# A minibinder on a LysR substrate-binding domain

The binder covers a three-part surface on a LysR substrate-binding domain-containing protein from Pseudomonadota: an exposed strand edge, a largely hydrophobic C-terminal helix on one side, and a patch of loops and short helices on the other. The 74-residue binder lays its own strand along that edge, with helices to either side.

Target sequence: GDCLAAWPERLVWVQGRHAVPPEAGSGEPIPLALFPQGCLYRQRAIRALDQAQRRWRVAFGSHSLTGIQAAVASGLGLTVLPSTALLPEHEVCDALPALPPTELALVSNGQALNDTQTALVDFLRQVLAE

Starting binder: MTEEEEERLFYEMVEDSDGIVIVPRDGSDPATREALRERVRKKLRRAAERSPRAARFYAVLLERFPDQRPVLVR

Here is the predicted structure of the unmutated complex.
């Protein structure tokens, strides 16, 4: 399909606001709260830690964003999320390796847009850009 | 435009939304898509809280898709 709009999304490491950040050189595996295998955020988390030779373990698994967010808020583990998905109970963890960005796109089925579809696209760009 | 004319536009926008989707560029897996659906739903709900225009659109969307599965994310 045709790409009508695209914007970058910054990915961040997320921990609970009261959690102790992972200590470099501690040797303890970093506890992770992760989506199922195949998920982009899971893949980015694991790849970043593997490339930095940091040990990790899955402390919590869930297929829902709300479930992952709750586990992180309670201090069960860290995760990777878009920066816009954090809750007030979360904070960014700067102690872990850099994450490459991702991108969202608004796409069509390749047909020319009518005036109504153009209005929809303009509305969605405005709402989603926040 | 009147509120009635704008509401009619919103019904048309939702009816014609089938060919327009939001996708993650880097992930096509079900879990990434479900996380995106939840995020889009939350963004739309927050927009509706801040703007009467967005609230009217969201109401039309829920009327068409009452289980809150927005057709806009595949």
């Amino acid at each position: 399909g045709d790409c009508l709009a695209a914007w970058p999304e910054r990915l961040v490491w997320v921990q609970g606001r009261h959690a102790v950040p992972p200590e470099a050189g501690s040797g303890e595996p970093i506890p992770l709260a992760l989506f199922p295998q195949g998920c982009l955020y899971r893949q980015r988390a694991i790849r970043a830690l593997d490339q930095a030779q940091r040990r990790w373990r899955v402390a919590f698994g869930s297929h829902s964003l709300t479930g992952i967010q709750a586990a992180v808020a309670s201090g069960l583990g860290l995760t990777v999320l878009p920066s816009t998905a954090l809750l007030p109970e979360h904070e960014v963890c700067d102690a872990l390796p850099a994450l490459p960005p991702t991108e969202l796109a608004l796409v069509s089925n390749g047909q020319a847009l009518n005036d109504t579809q153009t209005a929809l696209v303009d509305f969605l760009r405005q709402v989603l850009a926040e | 435009m009147t509120e009635e004319e704008e509401e009619r536009l919103f019904y048309e926008m939702v009816e014609d939304s089938d060919g327009i989707v939001i996708v993650p560029r880097d992930g096509s897996d079900p879990a990434t898509r479900e996380a995106l659906r939840e995020r889009v739903r939350k963004k739309l709900r927050r927009a509706a809280e801040r703007s009467p225009r967005a609230a009217r659109f969201y109401a039309v969307l829920l009327e068409r898709f009452p289980d809150q599965r927005p057709v806009l994310v595949r």

All structures and binding changes here are computed predictions, not observations. Each variant is compared with the parent, the best design so far, and mutations are always in the binder.

## The loop after the strand and its flanking helices

M13Y+R25N+E38A is predicted to bind far more loosely than the parent. In the parent, Met13 rests on the target's C-terminal helix, Arg25 forms a salt bridge with target Glu103, and Glu38 hydrogen-bonds to target Leu65 and Thr66. The variant has no reliable modelled pose, so the damage cannot be traced to one site.

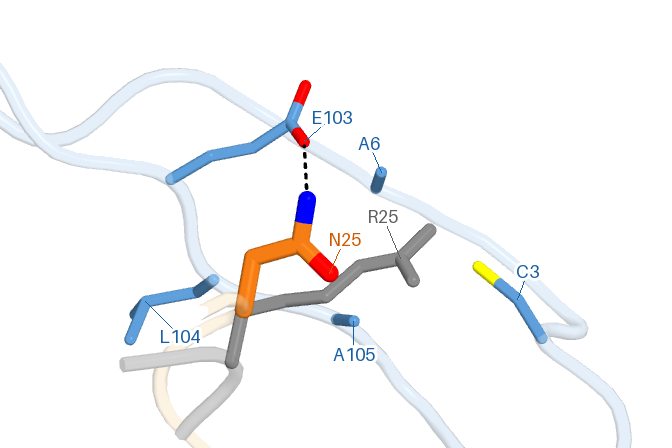
R25N near target Glu103 and Ala105, with the old side chain gray, the new one orange and target residues blue. Throughout, dashed lines are the polar contacts of just the one model drawn; the text goes by what most predictions agree on, which may be fewer bonds.

My guess from the prediction is that D26I+F57E greatly weakens binding. Isoleucine cannot reproduce Asp26's salt bridge to target Arg44, and glutamate puts a charge where Phe57 meets target Leu120 and Phe123. Either could explain why the complex becomes uncertain.

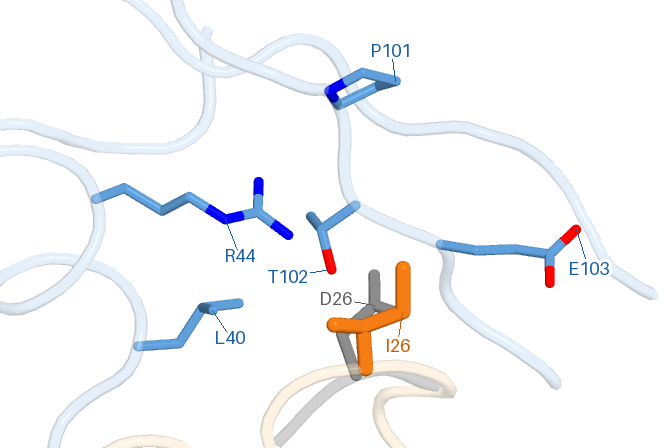
D26I beside target Leu40, Arg44 and Thr102.

The short version for L9I+L36Y+F57Y: worse predicted binding. Tyr36 keeps leucine's contact with target Leu104 and adds target Tyr41 and Thr102, while position 9 stays peripheral. However, Tyr57 loses target Leu120 and binder Met13 loses target Phe123, which may outweigh those gains.

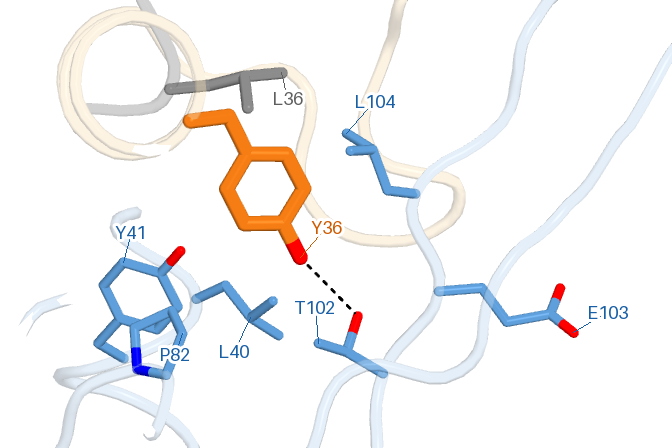
L36Y among target Tyr41, Thr102 and Leu104.

Against the parent, G27Y+A54R is predicted to be much weaker. Gly27 and Ala54 only graze target Leu40 and Phe123, respectively. Large side chains may not fit there, or the loop may need glycine's flexibility, but no dependable pose emerges to settle it.

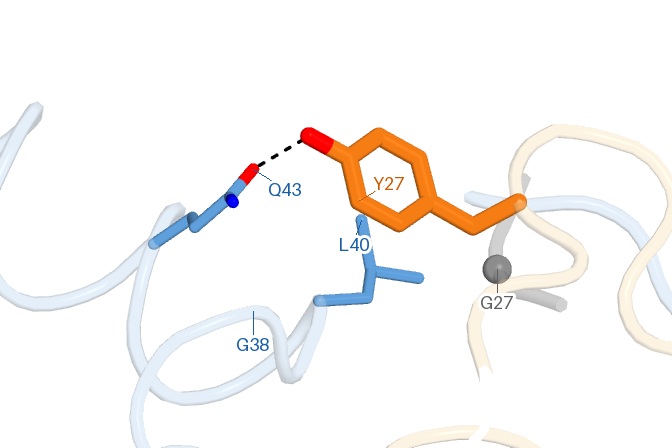
G27Y near target Gly38, Leu40 and Gln43.

The R25A+D26E+E38Y mutant is expected to bind less avidly than the parent. Ala25 keeps its backbone bond to target Glu103 but loses the salt bridge. Glu26 still pairs with target Arg44 but drops its hydrogen bonds to Thr102 and Glu103, and Tyr38 gives up those to target Leu65 and Thr66. The binder shifts, and its Met13 loses most of its partners.

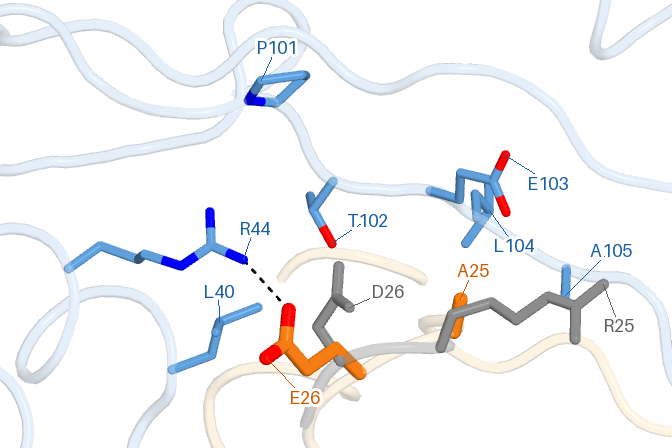
R25A and D26E beside target Arg44, Thr102 and Glu103.

## Helix 1 and the target's C-terminal helix

E12D+D16E comes out of the prediction as probably indistinguishable from the parent. Position 12 only brushes target Thr116 with either acid. Glu16 stays against Thr116 and still hydrogen-bonds to target Gln117, so this edge seems to accept either length.

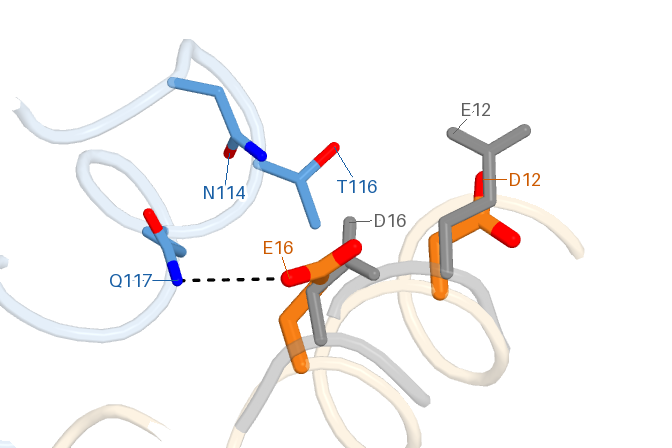
D16E and E12D near target Asn114, Thr116 and Gln117.

I read the prediction for M13Q+I20V+E34K as weakened binding. Methionine at 13 touches target Thr116, Ala119, Leu120 and Phe123, whereas polar glutamine finds no lasting partner, a plausible cause of the decline. Val20 trades target Gln117 for Leu4, and position 34 remains marginal.

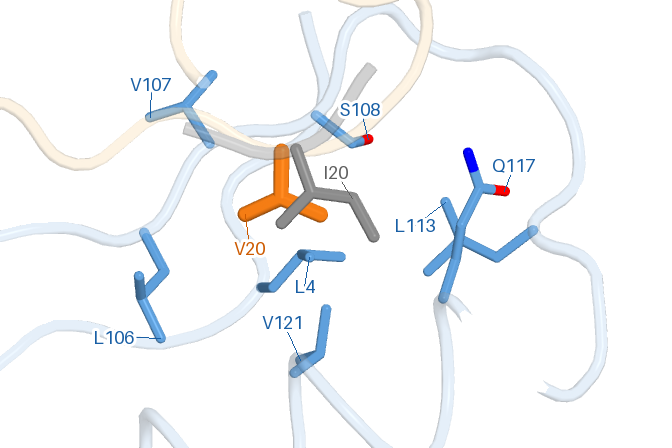
I20V among target Leu4, Leu106, Leu113 and Val121.

In short, M13L+K43M is predicted to bind worse. Leu13 keeps target Thr116 and Leu120 but misses Ala119 and Phe123, suggesting that reach matters as well as hydrophobicity. Met43 still lies against target Leu128 but lacks lysine's hydrogen bond to the Glu130 backbone. Either loss could be responsible.

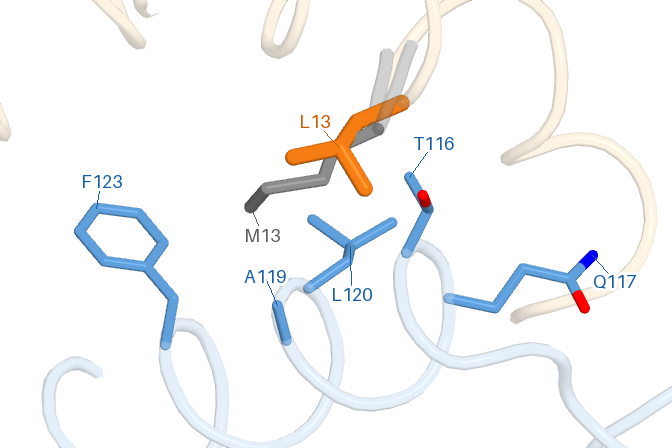
M13L facing target Thr116, Ala119, Leu120 and Phe123.

## Helix 2 and the end of the strand

D16M+R39W+F57V versus the parent: far weaker in the model. The parent's Arg39 pairs with target Glu9, hydrogen-bonds to Thr84 and lies against Leu65 and Pro82. Tryptophan may crowd that space, valine offers much less surface than Phe57, and Met16 removes a charge beside target Thr116. No credible pose remains to separate these effects.

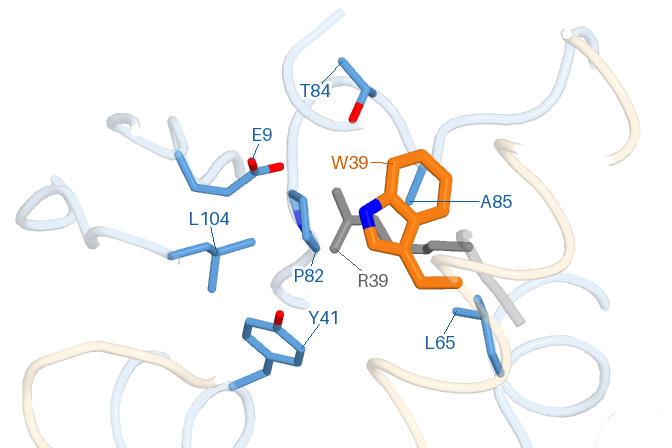
R39W near target Glu9, Leu65, Pro82 and Thr84.

The D16E+R39K+F57V mutant is expected to bind far less avidly, and again cannot be placed with confidence. Glu16 was tolerated earlier, and Lys39 preserves the charge that faces target Glu9. Suspicion falls on F57V, shared with the previous variant, though lysine may also be a poor substitute.

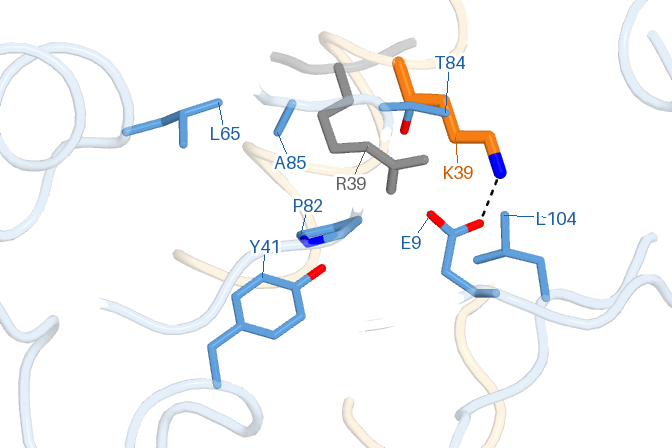
R39K near target Glu9, Pro82 and Thr84.

P24N+K42R is flagged by the prediction as probably tighter than the parent. Proline at 24 hardly engages the target, whereas asparagine hydrogen-bonds to target Thr102 and rests against Leu104. Arg42 exchanges lysine's bond to target Gln69 for one to the Thr84 backbone. Either mutation may supply the gain, and both carry forward into the new parent.

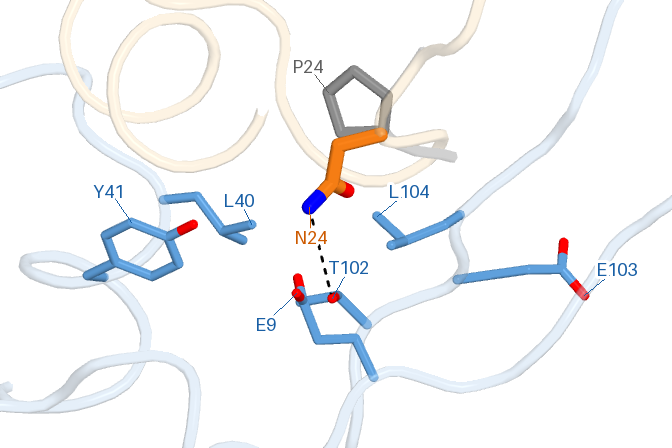
P24N beside target Thr102, Glu103 and Leu104.

My guess from the model is that D26E+F57I weakens binding. Glu26 again keeps the salt bridge to target Arg44 but loses the bond to the Glu103 backbone, suggesting that aspartate's shorter length fits better. Ile57 touches target Phe123 but no longer Leu120.

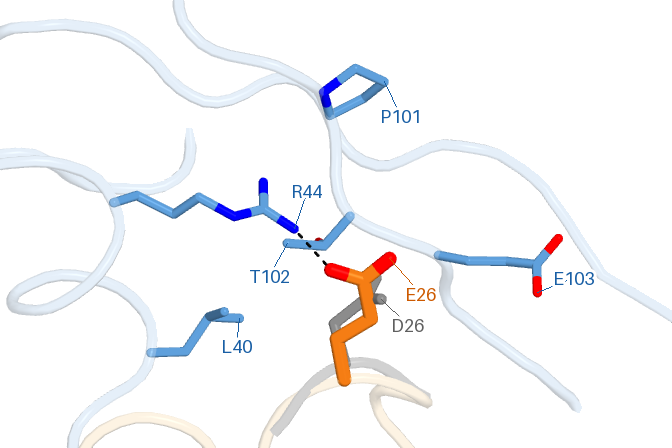
D26E beside target Arg44, Thr102 and Glu103.

The short version for D16E+A35V+R39V: better predicted binding. Ala35 touches only target Tyr41, while Val35 also reaches Phe35, Leu65, Leu81 and Pro82. Val39 gives up the salt bridge to target Glu9 and settles against Pro82. Glu16 adds a bond to target Asn114, and binder Arg42 gains one to the target's Leu86 backbone. Compact nonpolar side chains seem to suit this patch, although no mutation is isolated. All three join the parent.

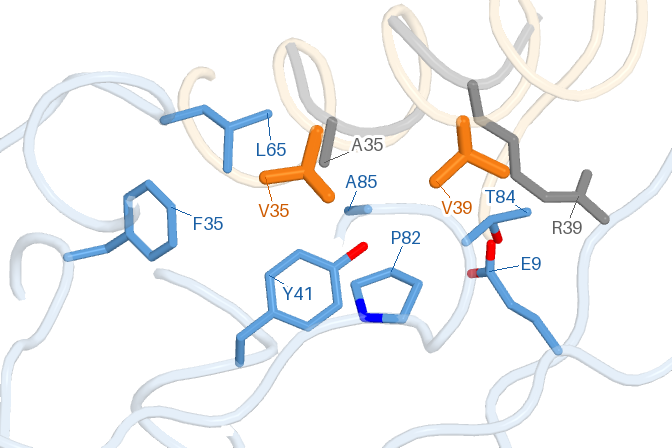
R39V and A35V among target Phe35, Tyr41, Leu65 and Pro82.

## The strand and the rim

Set against this parent, V23Y+V40Y+F57I is predicted to be weaker. Tyr23 keeps its backbone pairing with target Ala105 and adds contact with Val107, while Tyr40, like valine, meets target Leu128. Ile57 again misses target Leu120, and binder Leu72 loses target Leu124. Poorer coverage of that helix is a plausible cause.

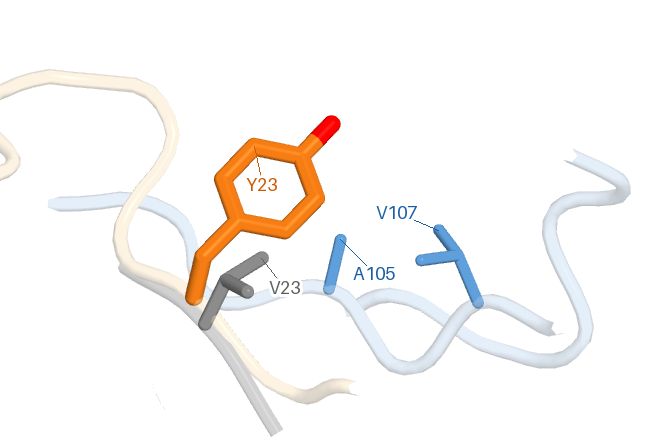
V23Y over target Ala105 and Val107.

The G19A+V35A+R42K mutant is expected to bind about as well as the parent. Ala19 retains the backbone pairing with target Asn109, and Lys42 bonds to the target's Thr84 and Leu86 backbones as arginine does. Ala35 falls back to target Tyr41 alone without evident cost, which cautions against crediting Val35 for the earlier gain.

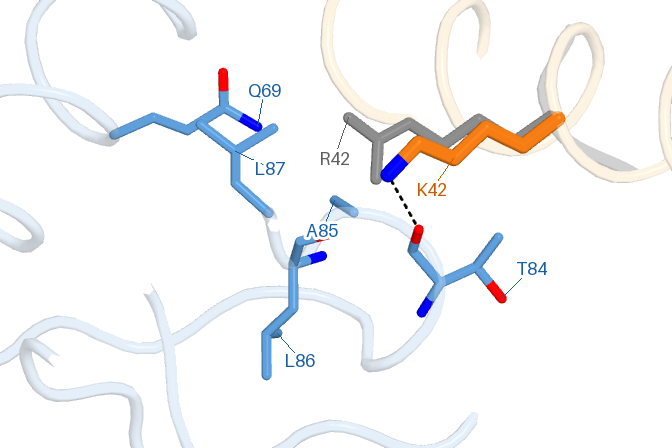
R42K near target Thr84, Ala85 and Leu86.

S17Q+D29V is flagged as probably far looser than the parent in the model. Asp29 lies against target Gly38 and Cys39 and hydrogen-bonds to the Leu40 backbone, and valine keeps none of this. Gln17 loses serine's faint contact with target Leu120, while binder Met13 slides from target Thr116, Ala119 and Leu120 to Leu124. Both flanks are disturbed, so either mutation could matter.

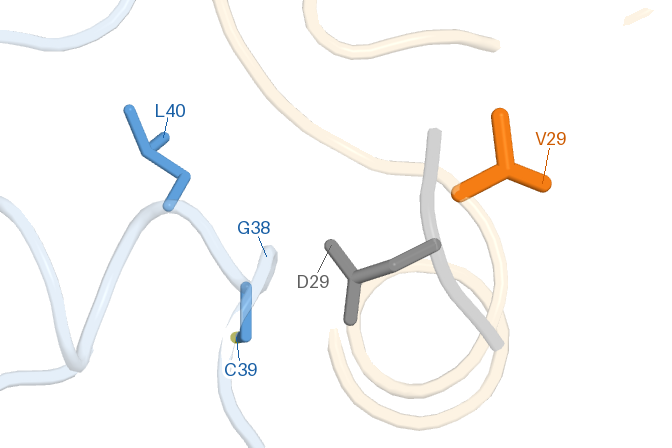
D29V beside target Gly38, Cys39 and Leu40.

I take the prediction for A31L+V35L+L44F to mean essentially unchanged binding. Leu31 trades target Cys39 for Pro36 and His63, Leu35 keeps valine's partners except target Phe35, and Phe44 adds target Leu124 to Val127. Binder Glu34 and Glu38 lose contact with target Leu65, perhaps offsetting the added bulk.

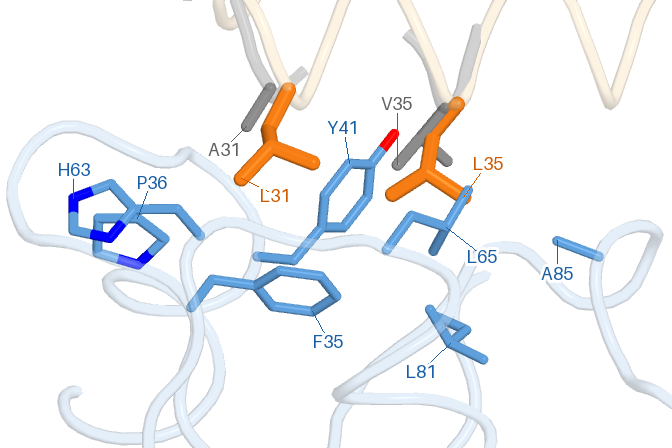
V35L and A31L near target Phe35, Pro36, His63 and Leu65.

In brief, E12L+K43R is predicted to make little difference. Position 12 still only skims target Thr116. Arg43 keeps lysine's contacts with target Leu128 and swaps the Glu130 backbone bond for a salt bridge to Glu9, apparently an even trade.

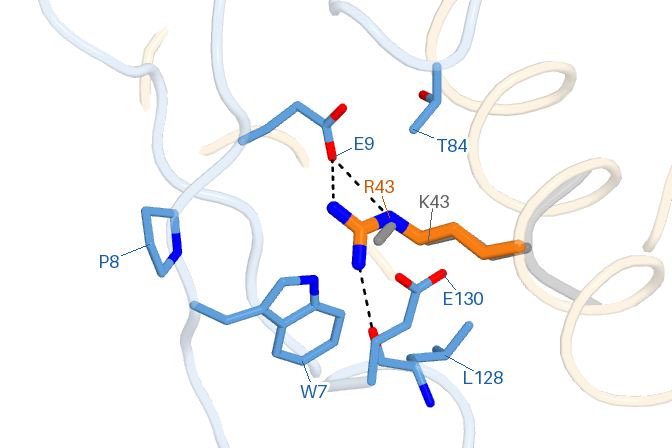
K43R near target Glu9, Leu128 and Glu130.

S17Y+A31L versus the parent: equivalent in the model. Tyr17 makes fuller contact with target Leu120 than serine does, and Leu31 again reaches target Pro36 and His63. Meanwhile binder Met13 loses target Thr116 and binder Glu16 loses target Asn114, so gains and losses may cancel.

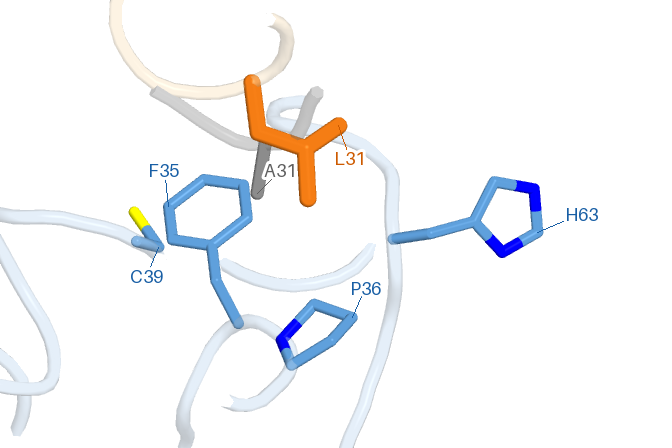
A31L among target Phe35, Pro36, Cys39 and His63.

## The whole interface

The best design carries D16E+P24N+A35V+R39V+K42R. It is predicted to bind far better than the starting design, with a confidently modelled interface.

Final binder: MTEEEEERLFYEMVEESDGIVIVNRDGSDPATREVLREVVRRKLRRAAERSPRAARFYAVLLERFPDQRPVLVR

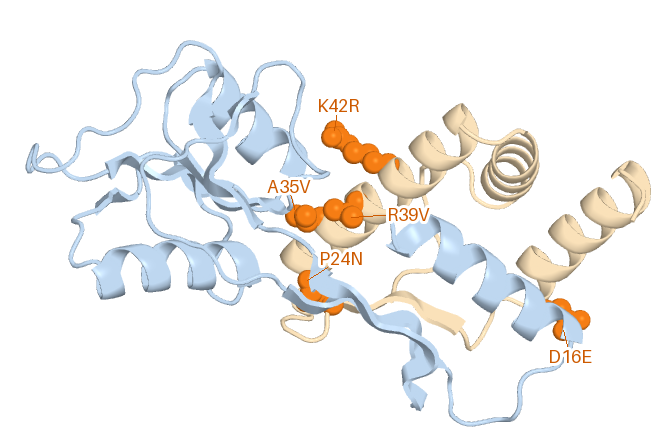
The final complex, with the target pale blue, the binder pale orange and side chains that differ from the start as orange spheres.

The predictions favor a binder whose positions 19, 21, 23 and 25 pair through the backbone with target Asn109, Val107, Ala105 and Glu103. Just beyond the strand they favor short, polar side chains: Asn24 toward target Thr102, Asp26 toward Arg44 and Asp29 toward the Leu40 backbone. Binder Arg25 adds a salt bridge to target Glu103.

On the target's C-terminal helix, they favor a long, flexible hydrophobe at binder position 13 and phenylalanine at 57, both covering target Leu120 and Phe123. Every variant replacing Met13 or Phe57 fares worse, though always alongside other mutations.

On helix 2, they favor a small or medium nonpolar residue at 35, valine at 39 against target Pro82, and lysine or arginine at 42 and 43 to bond with the target's backbone. Binder positions 12, 16 and 31 allow some latitude.

The predictions argue against lengthening Asp26, removing the acid at 26 or 29, shrinking Phe57 or making it polar, and adding bulk at 27 and 54 together. Extra contacts alone do not reliably improve predicted binding, especially when established ones are lost in exchange.